# Mutating a minibinder against a Pseudonocardiaceae primase/polymerase domain

The surface this binder covers takes in the target's N-terminal loop and first short helix, the face of a longer helix, and a neighbouring strand. It mixes hydrophobic patches with a few acidic and basic side chains. The target is a DNA primase/polymerase bifunctional N-terminal domain-containing protein from Pseudonocardiaceae, and the sequence here may be just one domain of it.

Target sequence: MAVATLDDLDQLAGCDPEFGPTAQRCGQYYNDHDFPVALDFPSRCIFLKVGGLVGAITTPTPIGTDVLWRLDTAISGGPVVIDSGRKRWIFLTGSPRSINDDTAVDLLRLGATVHKGGERLALPTPEEEQLGLRQWQRPLDRRSRSASAVARQCH

The starting minibinder has 66 residues: MVKFDAEADHVIVVDENGERYIAFPFLEDGEPRVALYYNGKAYIVPADEFIYLEEDGEILARLKKR

The predicted pose of the binder on its target:
Amino acid sequence: MAVATLDDLDQLAGCDPEFGPTAQRCGQYYNDHDFPVALDFPSRCIFLKVGGLVGAITTPTPIGTDVLWRLDTAISGGPVVIDSGRKRWIFLTGSPRSINDDTAVDLLRLGATVHKGGERLALPTPEEEQLGLRQWQRPLDRRSRSASAVARQCH
Amino acid sequence: MVKFDAEADHVIVVDENGERYIAFPFLEDGEPRVALYYNGKAYIVPADEFIYLEEDGEILARLKKR
């Protein structure tokens, strides 16, 4: 008898055209950027699990530009998400140790949150981008991937 | 062998050639499903179409043999 293969999926499963782009994006975050992501189907959100090789800082929207400028002055810039639905910005860092103590204290005094691990932060889906609810202010690029790749190469 | 877990962050679908694809478990109206992007398409697969194994802290999923 034939061994089941993934090419048999057309016979075994339905396709969801509206969900397809979100699942593809989640896979891209995982495959292309090594992000620890999960897909939450009820909310149709992609969540990044903070910790390990990926850190994050969130700020209220009113201070987002000031925080962006301070981080670009203190370290190389990284990916930035504008989360309009939650009225915050999300700054992805390559490692929790990429932020020195003085900068971390300044960020906390400004009202930013430095995420230490275990939190889930929403990343943009294509639908959220279309609706203006969540979008990249500074997209994922080769620099962000290189930071993650450097961490892997230390093995 | 392990059982399907809708609360897992993801599972790794492994094809017959050992190629690995990230997939996402969930419940659709209480029915266990796995979302898989493969060959340009997003499939919603009944969870019982896979068998599940734990290996090195990951949950692997393979299609059941017919």
């Amino acid at each position: 008898m034939a061994v089941a293969t993934l090419d048999d999926l057309d016979q075994l499963a339905g396709c969801d055209p509206e969900f397809g782009p979100t699942a593809q994006r989640c896979g891209q975050y995982y495959n292309d950027h090594d992000f620890p992501v999960a897909l939450d189907f009820p909310s149709r959100c992609i969540f990044l699990k903070v910790g390990g090789l990926v850190g994050a800082i969130t700020t209220p929207t009113p201070i987002g530009t000031d925080v962006l400028w301070r981080l670009d002055t203190a370290i190389s810039g990284g990916p930035v998400v504008i989360d309009s639905g939650r009225k915050r910005w999300i700054f992805l860092t390559g490692s929790p140790r990429s932020i020195n103590d003085d900068t971390a204290v300044d960020l906390l005094r400004l009202g930013a949150t430095v995420h230490k691990g275990g939190e889930r932060l929403a990343l943009p889906t294509p639908e959220e981008e279309q609706l203006g609810l969540r979008q990249w202010q500074r997209p994922l690029d080769r620099r962000s991937r290189s930071a993650s790749a450097v961490a892997r190469q230390c093995h | 062998m392990v059982k399907f877990d809708a609360e897992a962050d993801h599972v790794i679908v492994v094809d017959e050639n050992g190629e690995r694809y990230i997939a996402f478990p969930f419940l659709e109206d209480g029915e266990p499903r796995v979302a898989l992007y493969y060959n340009g398409k997003a499939y919603i697969v009944p969870a019982d179409e896979f068998i599940y194994l734990e290996e090195d802290g990951e949950i692997l999923a393979r299609l059941k043999k017919r």

Every effect reported here rests on a model's assessment of a predicted interface, so structures and outcomes alike are computed rather than measured. Each round mutates the current lead, meaning the best design so far, and is compared with it. Residues belong to the binder unless marked as the target's.

Round 1. I22D+L63Y gives a predicted loss against the starting design. I22, on strand 2, rests against target Y30, while L63, on strand 6, fits among target A4, T5, L6 and L12. The mutant cannot be placed reliably, so its contacts are unknown. A charge beside the aromatic ring and extra bulk at the target's N-terminal segment are both plausible costs.

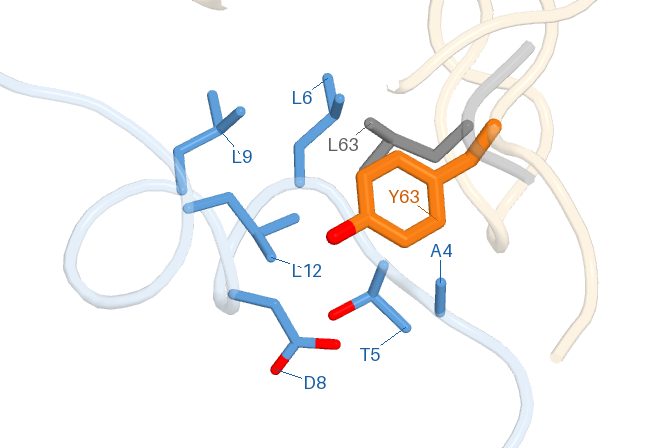
L63Y laid onto the earlier pose near target A4, T5, L6 and L12, with the old side chain gray, the new one orange and target residues blue. Each close-up shows one of several predicted models, with close polar atoms joined by dashes; the discussion ignores those that don't recur across predictions.

Round 2. E28Q+Y37F brings a predicted gain and becomes the current lead. Q28, on strand 2, keeps the contact with target F41 and adds a hydrogen bond to target D16, an acid that should suit a neutral amide better than a glutamate. On strand 3, Y37 touches and hydrogen bonds to target Q24, whereas F37, lacking the hydroxyl, lies along the helix at target G27, Q28 and N31. Elsewhere, E49 gains a hydrogen bond to the backbone of target V3, and I44 loses its backbone bond to target G14. Either mutation could account for the gain.

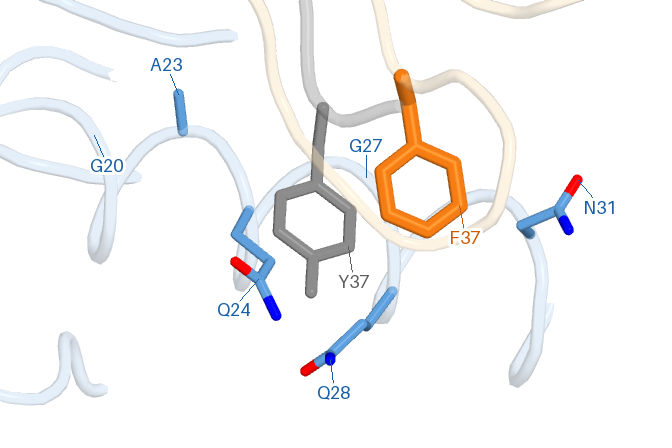
Y37F beside target Q24, G27, Q28 and N31.

Round 3. With I12L+A42V, the predicted loss is large. I12, on strand 1, only grazes target Y30, but A42, on strand 4, sits directly against target A23 and Q24. No dependable binding arrangement emerges for the mutant. A branched valine may need more room than this helix face allows, though I12L could contribute too.

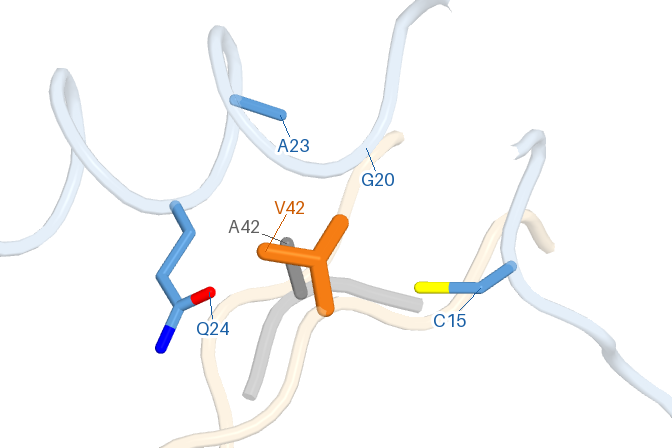
A42V facing target G20, A23 and Q24.

Round 4. Y38H+G40Q produces a large predicted loss. Y38, on strand 3, covers target L6 and L9 and hydrogen bonds to target D7, while the backbone of loop residue G40 bonds to target Q24. The mutant's placement is uncertain. Histidine offers the leucines less hydrophobic surface, and glutamine may resist a loop shape that glycine adopts easily.

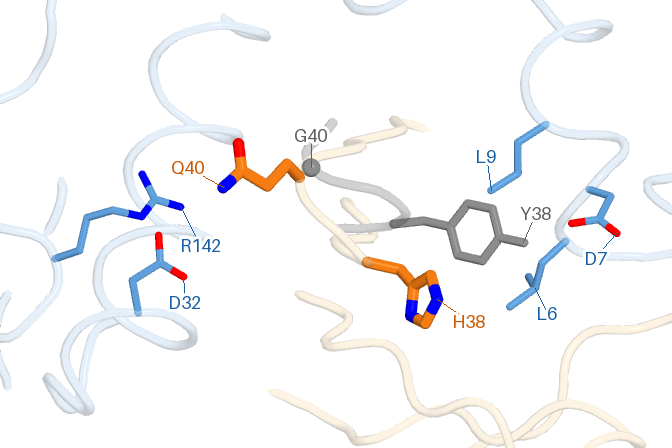
Y38H+G40Q laid onto the earlier pose, with target L6, D7 and L9.

Round 5. I12V+L36K comes out as a large predicted loss. L36, on strand 3, meets target L9 in a leucine-to-leucine contact, and I12 is marginal to the interface. The model gives no trustworthy complex to inspect, but putting a charged lysine into that hydrophobic contact looks like the likelier problem.

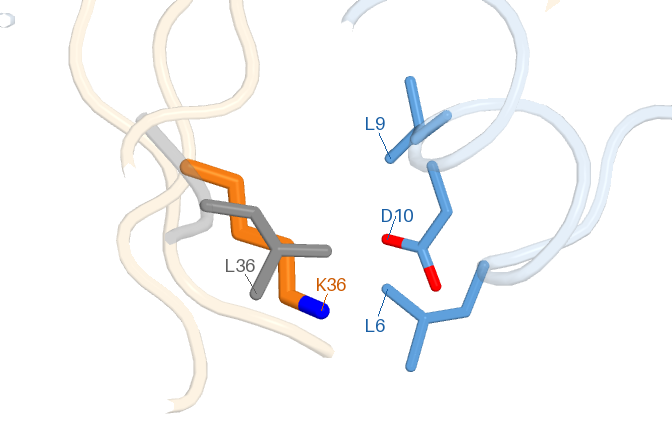
L36K near target L6, L9 and D10.

Round 6. For D9M+F26M, the result is a large predicted loss. Loop residue D9 touches target A38 and forms a salt bridge with target K49, and F26, on strand 2, nestles against target F19 and F41. Where the mutant would sit is unclear. Methionine supplies neither the charge of the first residue nor the flat ring of the second, so both changes could hurt.

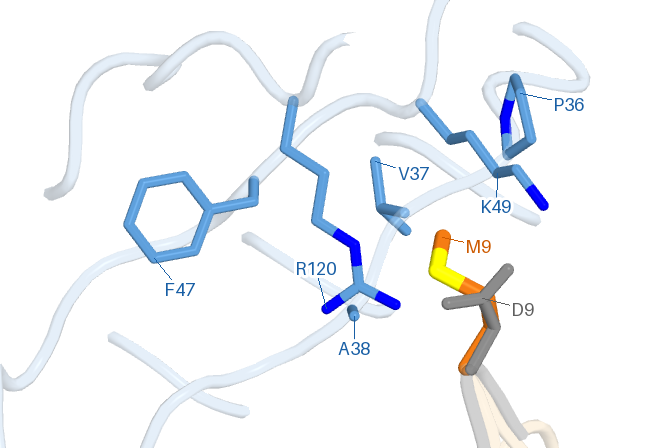
D9M with target A38, K49 and R120.

Round 7. L36F+F37Y leads to a large predicted loss. The first mutation enlarges the side chain against target L9, and the second restores a hydroxyl to the ring lying over target G27, Q28 and N31. The new contacts cannot be read with confidence. The result fits a preference for phenylalanine at 37, but crowding at 36 could explain it equally well.

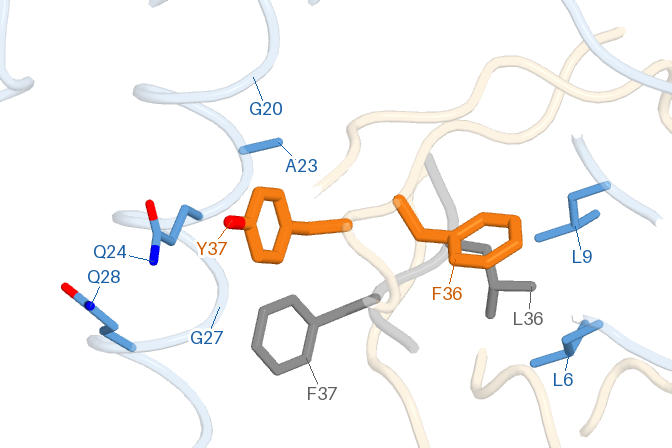
L36F+F37Y with target L9, Q24, G27 and Q28.

Round 8. I22L+Q28E incurs a large predicted loss. Leucine changes the branching of the side chain on target Y30, and glutamate returns a negative charge to the position that hydrogen bonds to target D16. Repulsion between the acids is a reasonable guess, although the mutant has no reliable fit to confirm it. The starting design docks with E28, so that charge is probably only part of the story.

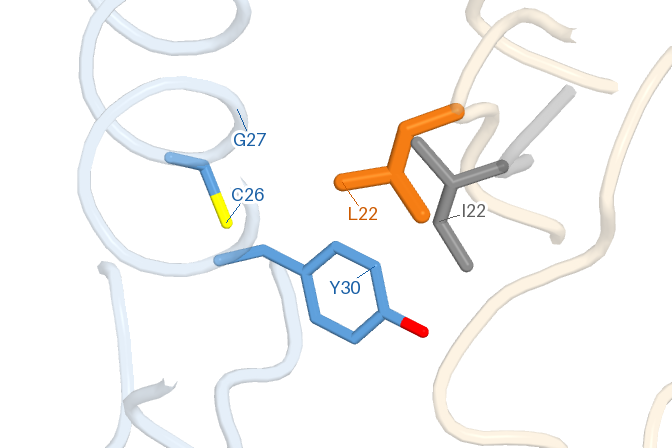
I22L next to target C26, G27 and Y30.

Round 9. F24V+A42S registers a large predicted loss. F24, on strand 2, spans target C26 and G27 on the helix and target V37 and L39 on the strand. Valine is probably too short to bridge them, while serine adds a polar group to the close contact with target A23 and Q24. Both explanations are inferences, since the model cannot settle on a position for this mutant.

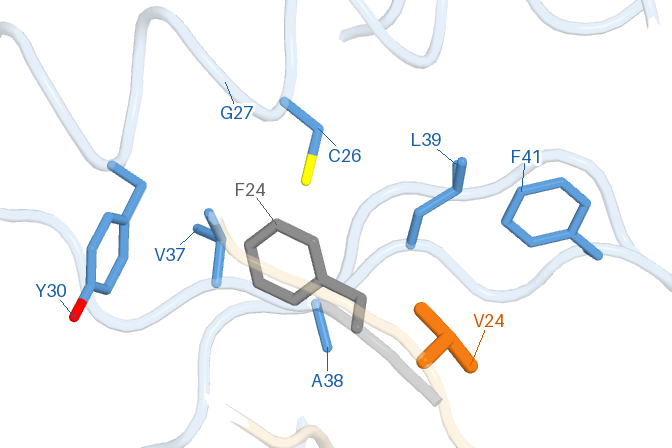
F24V among target C26, G27, V37 and L39.

Round 10. Introducing D9P+A42Y causes a large predicted loss. Proline cannot keep the salt bridge to target K49 and restricts the loop backbone, and tyrosine puts a big ring where a methyl group meets the target helix. No convincing complex results. Three different replacements of A42 now accompany large losses, which suggests a tight fit, though none comes alone.

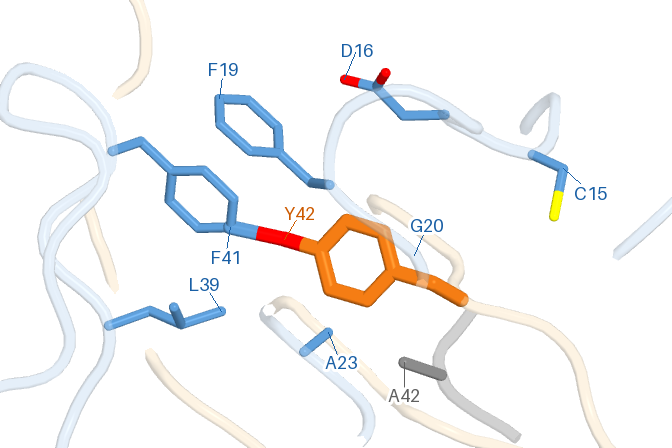
A42Y near target D16, F19, G20 and A23.

Round 11. F26A+E49S yields a predicted loss. Alanine removes the ring that meets target F19 and F41. Serine shortens loop residue E49, which touches target A2 and bonds to the backbone of target V3. The mutant's orientation is unresolved, but as in round 6, breaking up the aromatic cluster is a plausible cause.

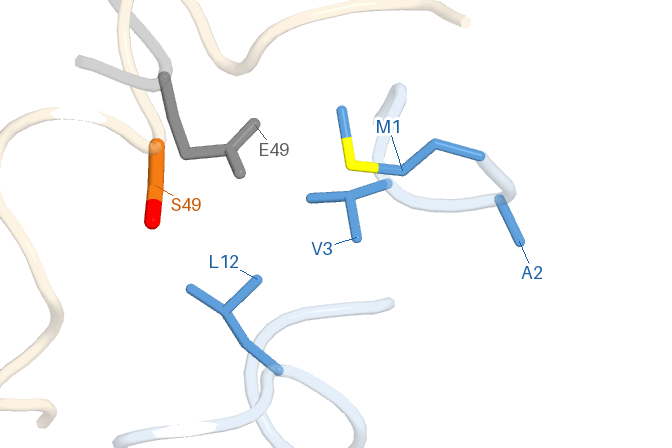
E49S beside target A2, V3 and L12.

Round 12. V13I+E16D amounts to a predicted loss. V13, on strand 1, contacts target L6, and loop residue E16 just brushes target T5. Both changes are conservative, yet the binder no longer docks with any certainty. Isoleucine might crowd target L6, but the contacts offer no clear explanation.

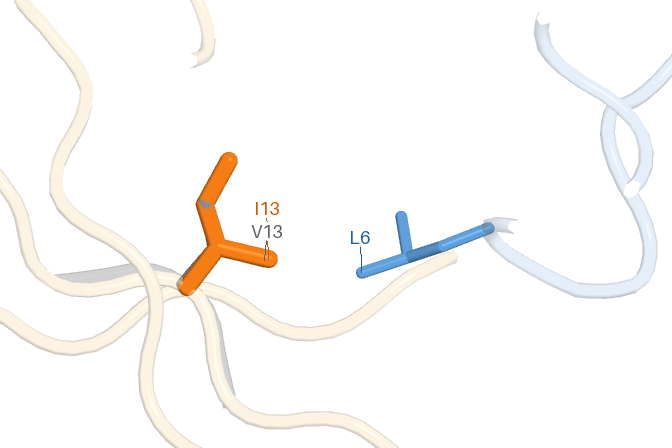
V13I beside target L6.

Round 13. M1S+A8L delivers a predicted gain, and both mutations join the current lead. Neither loop position holds a consistent target contact before or after. Elsewhere, F37 picks up target Q24 and I44 regains its backbone bond to target G14, while the hydrogen bonds from Y43 to target D10 and from E49 to target V3 disappear. The contacts do not explain the gain, which may be indirect.

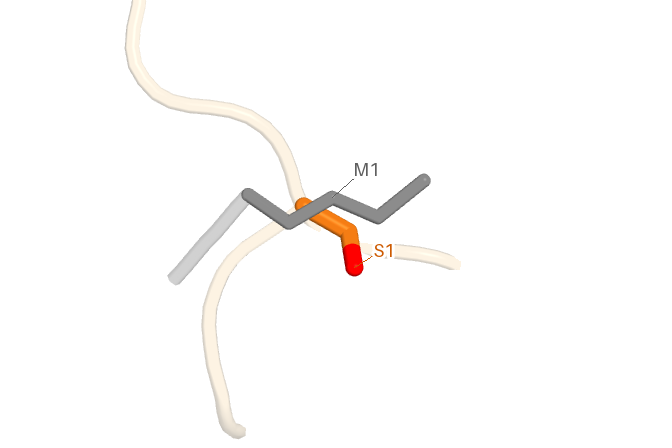
M1S, with no target residue close enough to draw.

Round 14. From A35G+R66K comes a large predicted loss. A35, on strand 3, only skims target A23 and L39, and the terminal R66 scarcely reaches target A2 and L12. Such light contacts do not account for the mutant's uncertain placement. One possibility is that glycine, a poor strand former, loosens the sheet that presents the interface residues.

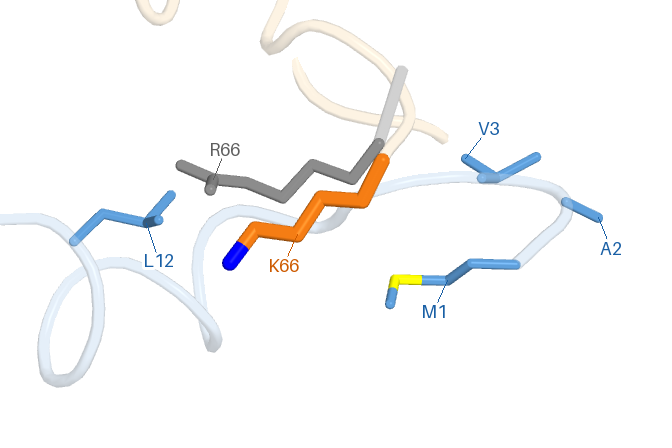
R66K near target A2, V3 and L12.

Round 15. D9Y+E31R shows a large predicted loss. Tyrosine gives up the charge that pairs with target K49. E31, on strand 3, has no lasting target contact, although reversing its charge could affect the binder itself. With no reliable model of the new interface, the missing salt bridge is the more direct suspect.

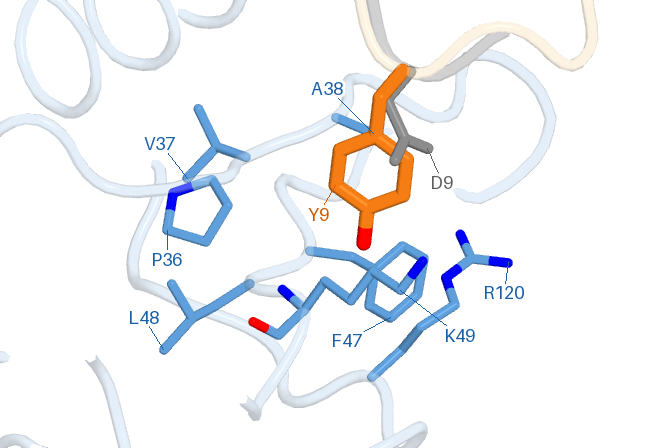
D9Y with target V37, A38, K49 and R120.

Round 16. The outcome of D9F+E49A is a predicted loss. F9 spreads over target P36, V37, A38, K49 and R120 but forms no salt bridge, and A49 drops a faint contact with target L12. The binder shifts, gaining a hydrogen bond from H10 to the backbone of target V37 and a salt bridge from K41 to target D10. Meanwhile F24 leaves target G27 and V37, and F26 leaves target F19. The new contacts apparently do not repay the lost charge pair and central packing.

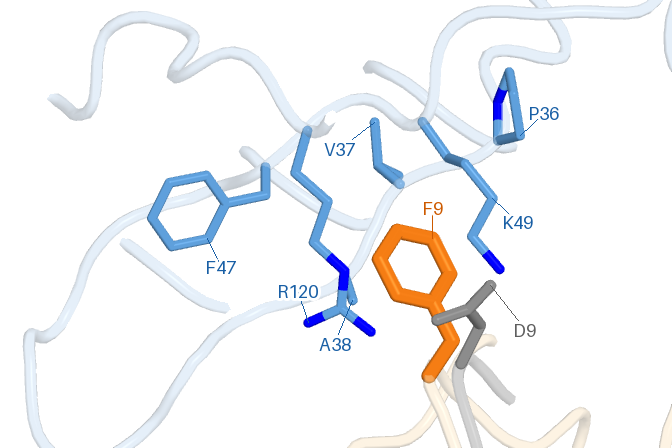
D9F against target P36, V37, A38, K49 and R120.

Round 17. D9F+I12V also ends in a predicted loss. F9 trades the salt bridge for the same broad contact, and V12 settles onto target Y30, which I12 hardly reaches. The binder shifts again, with the same losses at F24 and F26. Seeing this with two different partner mutations points to D9F as the likely cause.

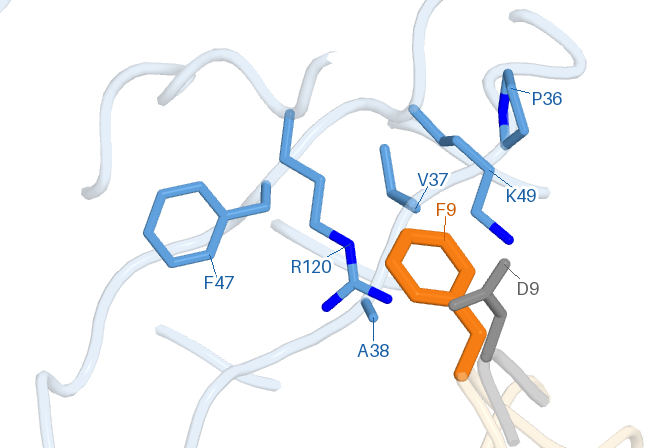
D9F in the variant carrying I12V, with target P36, V37, A38 and K49.

Round 18. E49W+L63M earns a large predicted gain and becomes the current lead. Where E49 only glances off target L12, W49 lies against target L9 and L12, a hydrophobic pair that should suit an indole better than a carboxylate. M63 keeps target T5 and L6 and exchanges target L12 for target V3. The backbone of A42 gains a hydrogen bond to target Q24 and Y43 recovers its bond to target D10, while L36 loses target L9 and I44 its bond to target G14. The two new side chains seem to share out the N-terminal patch well, but their contributions cannot be separated.

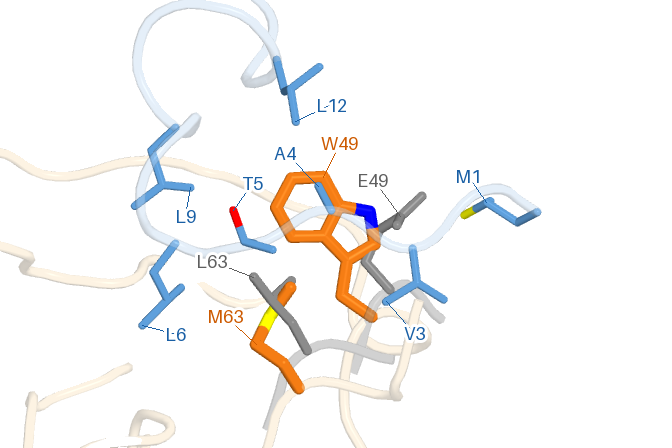
E49W+L63M with target V3, T5, L6, L9 and L12.

Round 19. D48T+K65Y leaves the prediction essentially unchanged and is not carried forward. Neither original loop residue makes a steady target contact. T48 makes none either and Y65 merely brushes target A4, consistent with both positions lying outside the main interface.

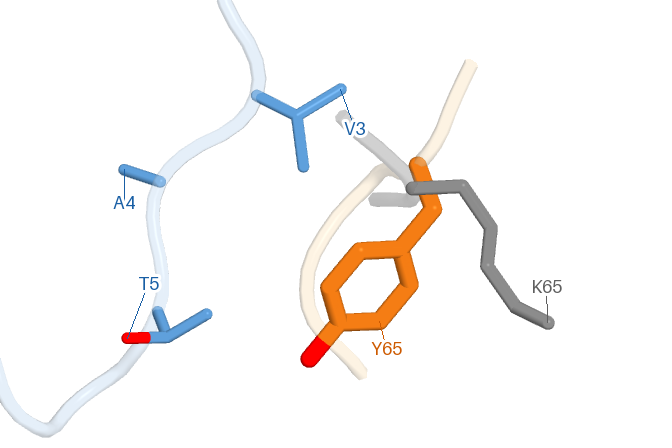
K65Y near target V3, A4 and T5.

The best design overall is the one from round 18, a large predicted gain over the start with a confidently modelled interface. It carries M1S+A8L+E28Q+Y37F+E49W+L63M.

Final sequence: SVKFDAELDHVIVVDENGERYIAFPFLQDGEPRVALFYNGKAYIVPADWFIYLEEDGEILARMKKR

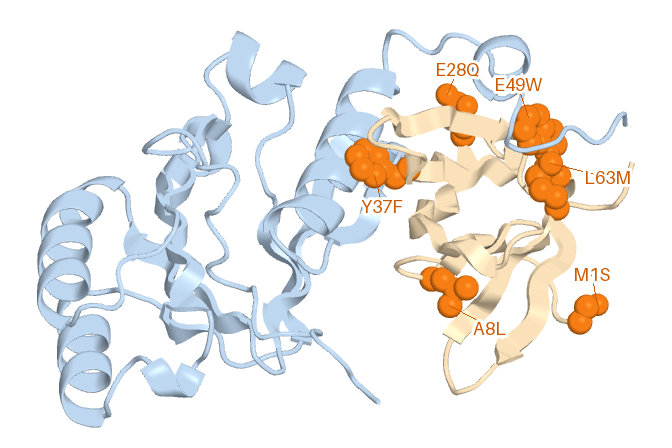
The whole final complex, with the target pale blue, the binder pale orange and side chains that differ from the start as orange spheres.

For this target, the predictions favor hydrophobic coverage of two areas. Around the longer helix and strand, F24 bridges target C26, G27, Y30, V37 and L39, F26 meets target F19, L39 and F41, and F37 lies over target G27, supported by I22 on target Y30 and I44 on target F19 and A23. At the N-terminal patch of target V3, L6, L9 and L12, the favored design presents aromatic or long nonpolar side chains: Y21, Y38, Y43, W49 and M63. Its polar contacts come from an acid at 9 for target K49, a neutral amide at 28 for target D16, Y43 for target D10, and the backbones of the small G40 and A42 for target Q24.

The predictions disfavor designs that remove the rings at 24 or 26, put charge at 22 or 36, enlarge 40 or 42, or replace D9, even with a residue that touches more of the target. Since every mutation comes paired with another, these preferences are firmest where several rounds agree, as they do for aspartate at 9 and alanine at 42.